Antibody Fv variants against a bacterial CoA-binding domain-containing protein

The target was a bacterial CoA-binding domain-containing protein, or possibly one domain of it, with this sequence: MTSKKLIEEFLSEKNIAVVGVSGNRKKFGYVIYKELKSKGYNVYPVNPNATNVDGEKCYPSLLALSGKVETAILVITPFAAREVVKDAYIAGIKKIWMQQGSESEEAISYCKEVGIDVIHNECVLMFAEPAAFFHRAHRWVWGVVGKLPQ

Its site combined a positively charged loop with a partly hydrophobic helix. The starting Fv was: VH: EVQLVQSGAEVKKPGESLKISCKGSGYSSTSFFIGWVRQMPGKGLEWMGDILFNISDTTYSEKFKVQVTISADKSISTAYLQWSSLKASDTAMYYCARDELPSPGDRKDIMIYWGQGTLVTVSS VL: DIVMTQTPLSLSVTPGQPASISCRSSQSLLDIDGKNLLHWYLQKPGQSPQLLIYKASNRYSGVPDRFSGSGSGTDFTLKISRVEAEDVGVYYCSQNIQNPETFGQGTKVEIK

Here is the predicted structure of the unmutated complex.
């Protein structure tokens, strides 16, 4: 119950940072960025090695987004996540979604210590649905079609 | 599990329009790419472009950008490749391909599942 | 555009003997995550292409272990340790590090 409530609270925020957005359309950070934008979110792409994505400004770190977002999705290596969560705290991020494959026990422990709520072991695209009218149908499809990694 | 079934072979004249289809089954993800690949008779493979299926976000090879339109109809799990005016040089086999449908978060970025191909013959 | 160059373009092999195909790219295929975005496909006669090796060295599910890929940056090799009759066809390397995705010219493998 608390996990599902946290997911709903996370996705209710219109302003979201996505860390690990690459100019390569085939990378999952880019896919998450584009799909969330198409669903009406105001998405801030973050990548220290890029200045733009699809002609839009790309930010070098979460520190550059202080005061603009309170939620962030991490689509990065577990090693990188250890440092990025420290920037998140400084930037005032309240909730972090560690996309599957980005999880670090050290990063999760840090977030818990400093009071940042963490979602992990879930794919954000399975839950990001703008139409509340179809909420029950969306959950049914996820449960039938979107099998967990086995 | 994932299958891509393409529309049948086409015989056309120069100047005619054409829309060929690629219908998917084995649906387990809301996000994937469908790519289109041309193979001219006796030649190699050429990537034409792709579409991020769920949101219809397309990208084209510069060579094909003006010549074709890539589209999708999510309601019937179908992608399309379309010409407004065919040329004899469009005679080729056309393949659609998509990435694997992983569990959530395990995104593959490679064309893994291929359709059977659609032979398009354009001759006067 | 990244040019992919395969050698040889044709290969005639006695069954049971090894085969090796080289693929060279005009630019590095090593992405910022340390992965080589170089892939190998086989197109058997009259069939669609099928994935053999992804990201330079990973065998796709169901691909026999006689197939192996190696290399990094701009130079890559596909090896078949013991060629069998069902290995006949055209082998393509490809890159998807940038658009347009591009393929090598193909290497036709035949049984001698």
């Amino acid at each position: 119950m608390t996990s599902k409530k946290l997911i709903e609270e996370f996705l209710s925020e219109k302003n979201i940072a996505v860390v690990g957005v690459s100019g390569n359309r085939k990378k999952f950070g880019y896919v998450i960025y584009k799909e969330l934008k198409s669903k009406g979110y105001n998405v801030y792409p973050v990548n220290p090695n890029a200045t733009n994505v699809d002609g839009e400004k790309c930010y070098p770190s979460l520190l550059a987004l202080s005061g603009k977002v309170e939620t962030a999705i991490l689509v990065i290596t577990p090693f990188a996540a250890r440092e990025v969560v420290k920037d998140a705290y400084i930037a005032g991020i309240k909730k972090i979604w560690m996309q599957q494959g980005s999880e670090s026990e050290e990063a999760i422990s840090y977030c818990k210590e400093v009071g940042i709520d963490v979602i992990h072991n879930e794919c954000v695209l399975m839950f990001a649905e703008p139409a509340a009218f179809f909420h029950r149908a969306h959950r049914w499809v996820w449960g039938v079609v979107g099998k967990l990694p086995q | 599990e994932v299958q891509l079934v393409q529309s049948g072979a086409e015989v056309k004249k120069p100047g005619e329009s054409l829309k060929i289809s690629c219908k998917g089954s084995g649906y387990s993800s809301t996000s994937f790419f469908i790519g289109w690949v041309r193979q001219m008779p006796g030649k190699g493979l050429e990537w034409m472009g792709d579409i991020l299926f769920n949101i219809s976000d397309t990208t084209y090879s510069e060579k094909f950008k003006v010549q074709v339109t890539i589209s999708a109809d999510k309601s019937i799990s179908t992608a399309y490749l379309q010409w407004s005016s065919l040329k004899a040089s469009d005679t080729a086999m056309y393949y659609c391909a998509r990435d694997e449908l992983p569990s959530p978060g395990d995104r593959k970025d490679i064309m893994i599942y291929w359709g059977q191909g659609t032979l398009v013959t354009v001759s006067s | 555009d990244i040019v992919m160059t395969q050698t040889p373009l044709s290969l005639s092999v006695t069954p049971g003997q090894p085969a090796s195909i080289s693929c060279r790219s005009s630019q590095s295929l090593l992405d910022i995550d340390g992965k080589n975005l170089l892939h190998w496909y086989l197109q058997k006669p009259g069939q669609s292409p099928q994935l053999l090796i992804y990201k330079a060295s990973n065998r796709y599910s169901g691909v026999p272990d006689r197939f192996s890929g190696s290399g990094s940056g701009t130079d890559f090799t596909l090896k078949i340790s013991r060629v069998e009759a069902e290995d006949v066809g055209v082998y393509y390397c490809s890159q998807n590090i940038q658009n347009p995705e591009t393929f090598g010219q193909g290497t036709k493998v035949e049984i001698k």

The loop carried N24, R25, K26 and K27, and the helix presented F28, V31, K34, E35 and S38, with V75 to T77, Q100 and G101 nearby. Antibody residues are marked VH or VL, and unmarked residues belong to the target. Numbering is sequential along each chain. All structures and binding outcomes were predicted from models, and none was measured.

Each variant was built on and compared with the template, the best design up to that point.

VH T30N, VH D50Y, VH L52W and VL E101G together ranked far worse than the starting Fv. In the template, VH D50 formed salt bridges with R25 and K26, and VL E101 paired with K26, while the other two positions only grazed the target. The variant could not be placed reliably. Removing acids from beside the basic loop was a plausible cause, though the added aromatic bulk may also have mattered.

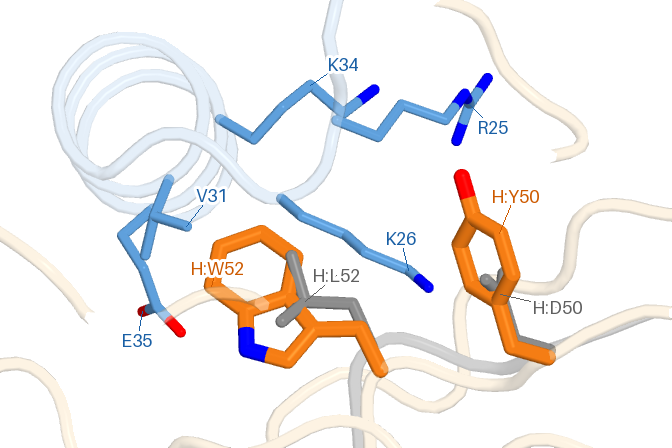
VH L52W and VH D50Y near R25, K26 and V31, with old side chains in gray, new ones in orange and target residues in blue. Each close-up shows one of several predicted models, with close polar atoms joined by dashes; the text goes by what most predictions agree on, which may be fewer bonds.

VL N99D, in CDR-L3, was predicted to bind more tightly. The asparagine had only brushed R25, whereas the similarly sized aspartate formed a salt bridge with it. The pose shifted and VH D57 lost its bonds to R25, but the new charge pair apparently outweighed that loss. This variant became the template.

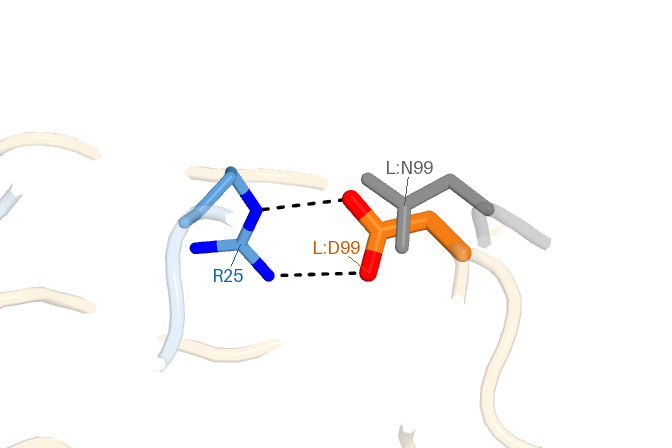
VL N99D beside R25.

VL N96D, in the same loop, left the ranking about unchanged. A marginal contact with N24 disappeared, and VH L52 settled against V31 as the pose moved. The new aspartate found no steady partner, suggesting that extra negative charge alone was not enough. It was not kept.

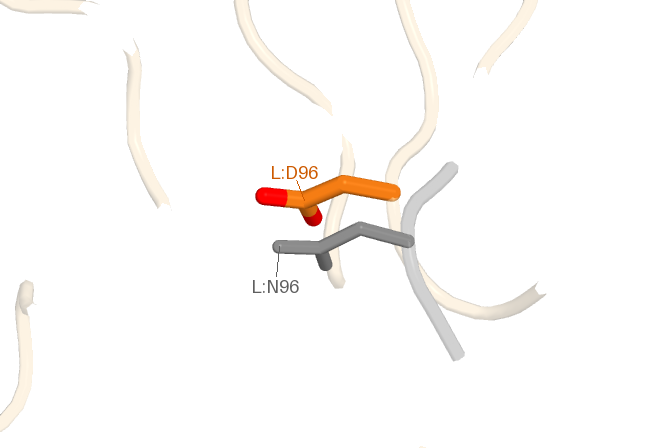
VL N96D, with no target residue close enough to draw.

VH R107L, in CDR-H3, scored about level with the template and was set aside. The arginine lay at the fringe of K26 and F28, and the leucine rested against F28 in a shifted pose. This hydrophobic contact brought no clear net gain.

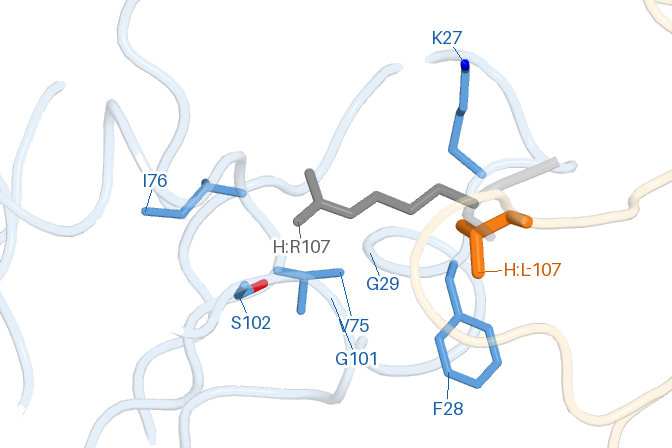
VH R107L among K27, F28, V75 and I76.

Combining VH G105Y, VH R107G, VH D109S and VL D31S was expected to reduce affinity. The VL D31 salt bridge to K27 was lost, and a backbone hydrogen bond between VH G105 and Q100 gave way to tyrosine packing against G101. VH S109 made little contact with K26, although VH K108 moved against K26 and K27. The lost polar bonds probably cost more than the new packing returned.

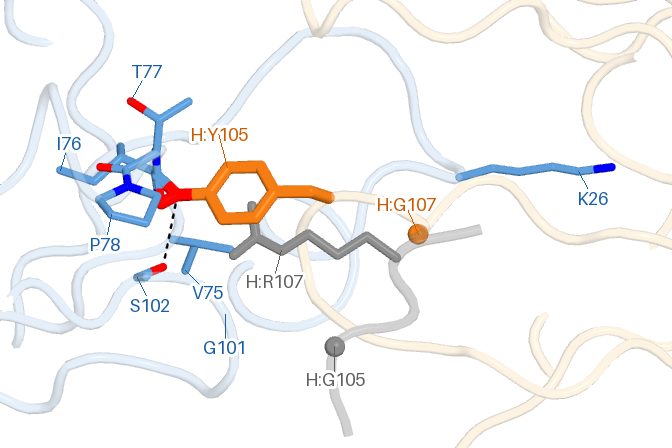
VH G105Y and VH R107G near K26, T77 and G101, with the old binder overlaid on the new pose.

With VH F33E, in CDR-H1, the design was far inferior by the score. The phenylalanine had lain against R25, K26 and V31, and no dependable pose emerged without it. Although glutamate might seem suited to basic neighbors, this position appeared to need a ring covering V31 and the aliphatic stems of R25 and K26.

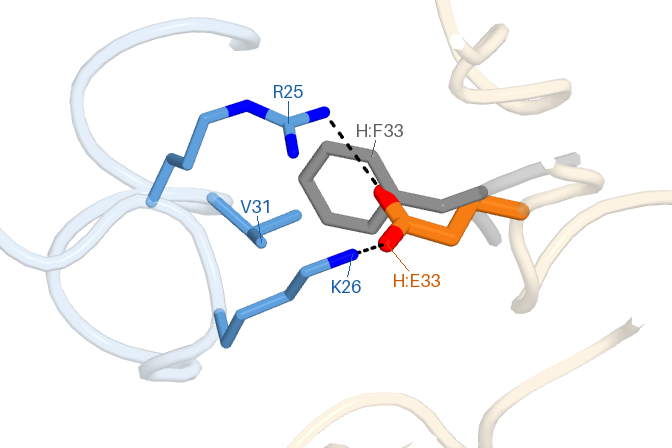
VH F33E with R25, K26 and V31.

A variant carrying VH L52K, VH I55L, VH P102M and VH G105S was predicted to bind much more weakly. In the template, VH I55 lay along K34, E35 and S38, VH P102 met F28, and VH G105 bonded to the Q100 backbone. The new pose was too uncertain to interpret. Disturbed helix packing or a lysine near K34 could have contributed, but no single cause was isolated.

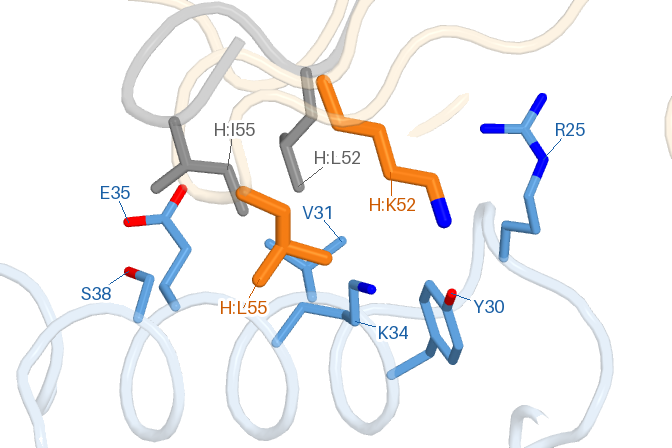
VH I55L and VH L52K near V31, K34, E35 and S38, overlaid on the template's pose.

The set VH D50S, VH D57K, VL N96I and VL I97V ranked far worse. It removed the VH D50 salt bridges to R25 and K26 and reversed the charge of VH D57, which by then paired with K34. Modeling gave no trustworthy arrangement. Poorer charge complementarity seemed a likelier cause than the VL changes near N24.

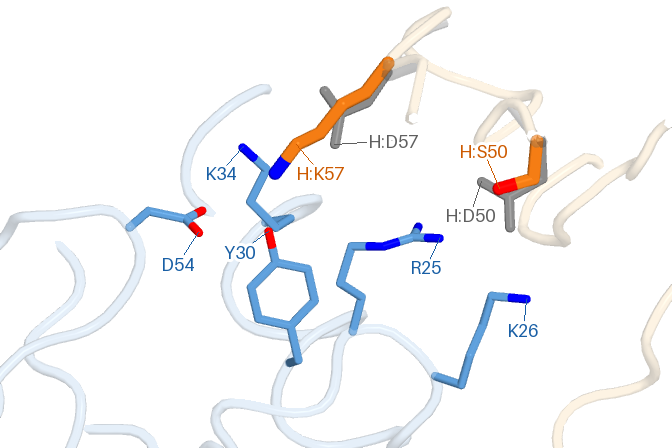
VH D50S and VH D57K near R25, K26 and K34, overlaid on the template's pose.

Within CDR-H3, VH L101Y, VH P102A, VH R107V and VH D109R were jointly predicted to destabilize the complex. The tyrosine took over contact with F28 from the proline, and the new arginine lay against K26 as the aspartate had. A positive charge beside K26, or a looser loop without proline, may explain the decline.

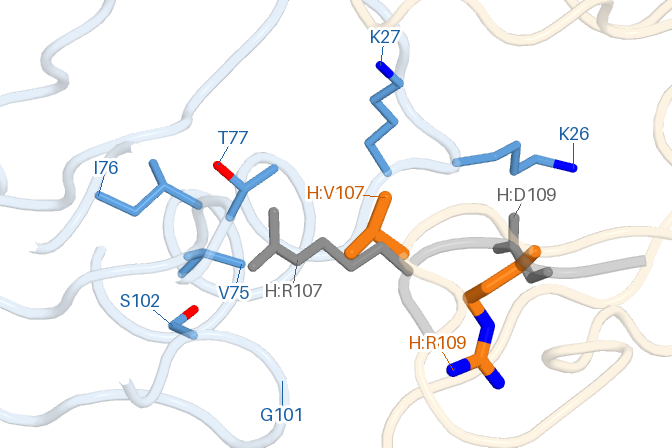
VH R107V and VH D109R near K26, K27 and V75 to T77.

VH T30G, VH F33Y, VH D109F and VL I32D together were superior by the score and formed the next template. VH Y33 preserved the ring's packing and added a hydrogen bond to the R25 backbone. VH F109 reached beyond K26 to F28 and V31, a surface suited to an aromatic side chain. The other two positions lost contact, including the packing of VL I32 against N49. The aromatics were the likely contributors, but neither was tested alone.

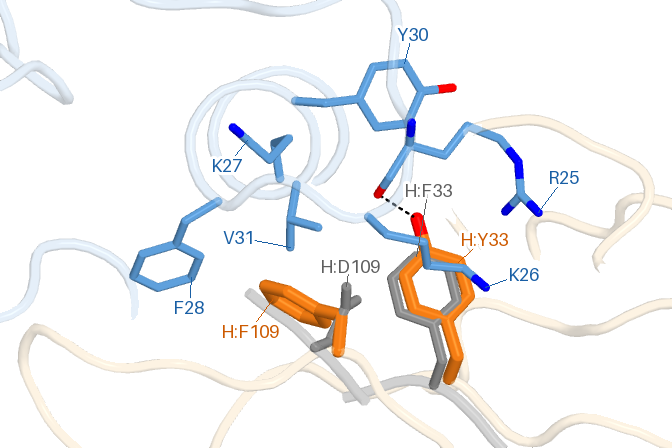
VH F33Y and VH D109F with R25, K26, F28 and V31.

VH K108T was expected to enhance affinity greatly and was carried forward. The lysine had no stable partner, whereas the threonine hydrogen-bonded to K27. In the shifted pose, VH D99 paired with K26, VH L101 met F28, and VH R107 made a backbone hydrogen bond with F28, while VH S31 lost its packing against E35. Replacing a long cation with a short polar side chain probably let CDR-H3 settle against the basic loop.

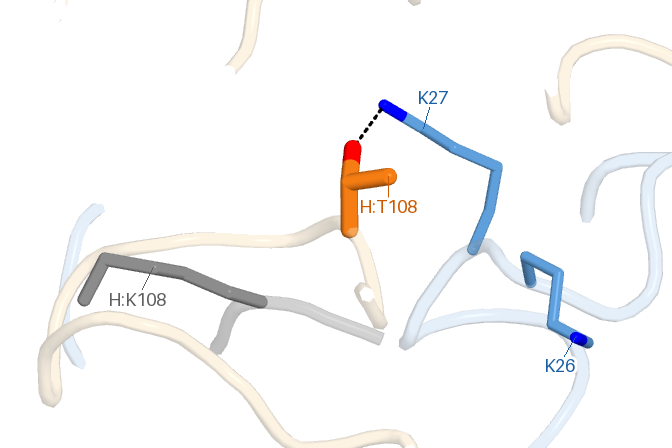
VH K108T beside K26 and K27, with the old binder overlaid on the new pose.

Introducing VH D57K, VH G105N, VH T108Q and VH F109S made the design rank far worse. The serine did not reach F28 or V31, and VH Y33 lost its packing against R25 and V31. VH K57 paired with E35 in place of the earlier bridge to K34, and the glutamine hydrogen-bonded to N24 instead of K27. The new polar contacts apparently could not replace the aromatic packing.

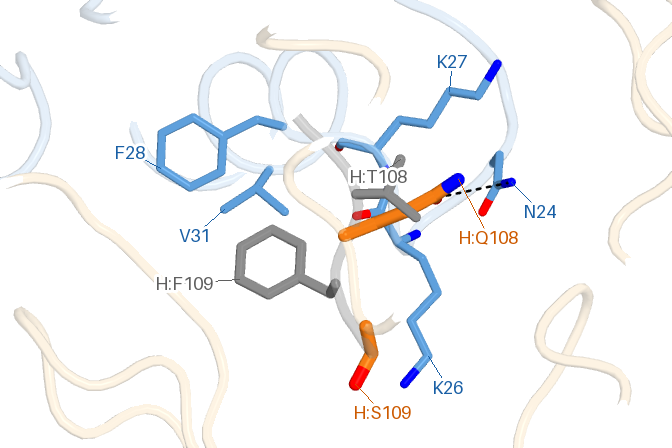
VH F109S and VH T108Q with N24, K26, K27, F28 and V31.

VL D33E, in CDR-L1, made little difference to predicted binding and was not adopted. Both acids formed a salt bridge with K27 and rested against T77, so either length seemed acceptable.

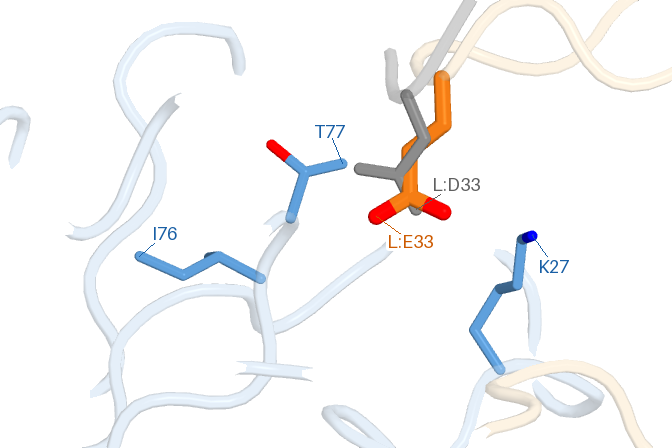
VL D33E beside K27, I76 and T77.

For VH S29D, in CDR-H1, the ranking stayed about the same, and the template was retained. The serine skimmed M126, and the aspartate added only faint contacts with F134 and H138, consistent with a peripheral position.

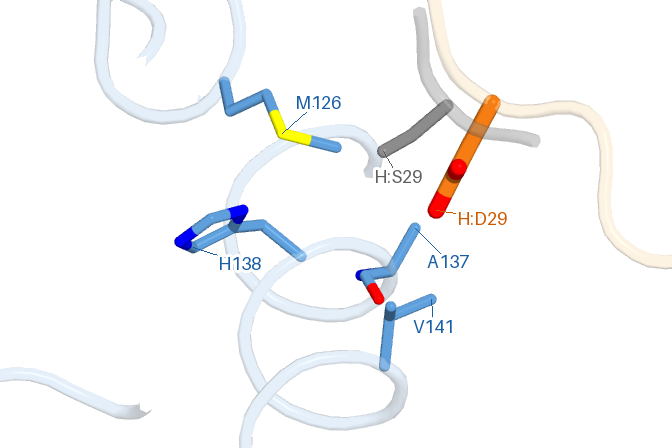
VH S29D near M126 and H138, with the old binder overlaid on the new pose.

VH N54K, in CDR-H2, was predicted to bind about as tightly as the template and was not kept. A glancing contact with E35 became packing and a salt bridge. The contacts did not explain why no gain followed.

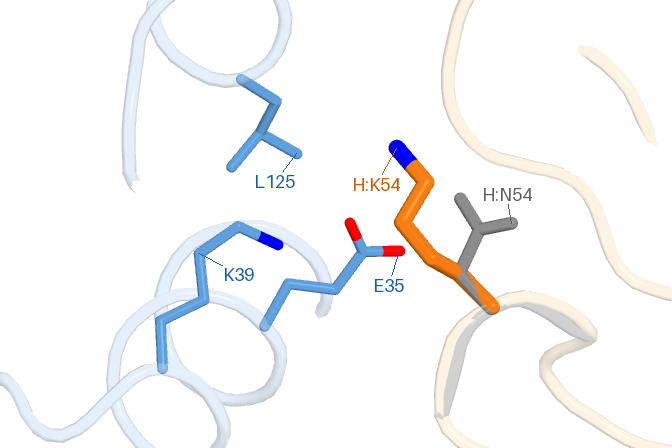
VH N54K with E35, K39 and L125.

The best design overall carried VH T30G, VH F33Y, VH K108T, VH D109F, VL I32D and VL N99D, and ranked far better than the start. Its sequence was: VH: EVQLVQSGAEVKKPGESLKISCKGSGYSSGSFYIGWVRQMPGKGLEWMGDILFNISDTTYSEKFKVQVTISADKSISTAYLQWSSLKASDTAMYYCARDELPSPGDRTFIMIYWGQGTLVTVSS VL: DIVMTQTPLSLSVTPGQPASISCRSSQSLLDDDGKNLLHWYLQKPGQSPQLLIYKASNRYSGVPDRFSGSGSGTDFTLKISRVEAEDVGVYYCSQNIQDPETFGQGTKVEIK

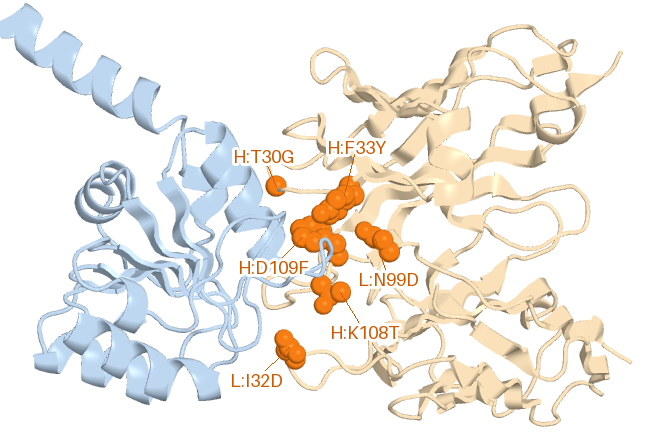
The final complex, with the target in pale blue, the binder in pale orange and side chains that differ from the start as orange spheres.

The predictions favored a binder that surrounded the basic loop with well-placed acids: VH D50 and VL D99 at R25; VH D50, VH D99 and VL E101 at K26; and VL D31 and VL D33 at K27. They also favored aromatic rings at VH 33 and VH 109, spanning the loop and the hydrophobic patch of F28 and V31, and a small, neutral hydrogen-bonding residue at VH 108. Along the helix, VH I55 supplied packing and VH D57 paired with K34. The models disfavored replacing either ring with a polar side chain, removing paired acids, or placing lysine at VH 108, although much of this evidence came from combined substitutions. Charges added at the edge of the site offered no clear predicted benefit.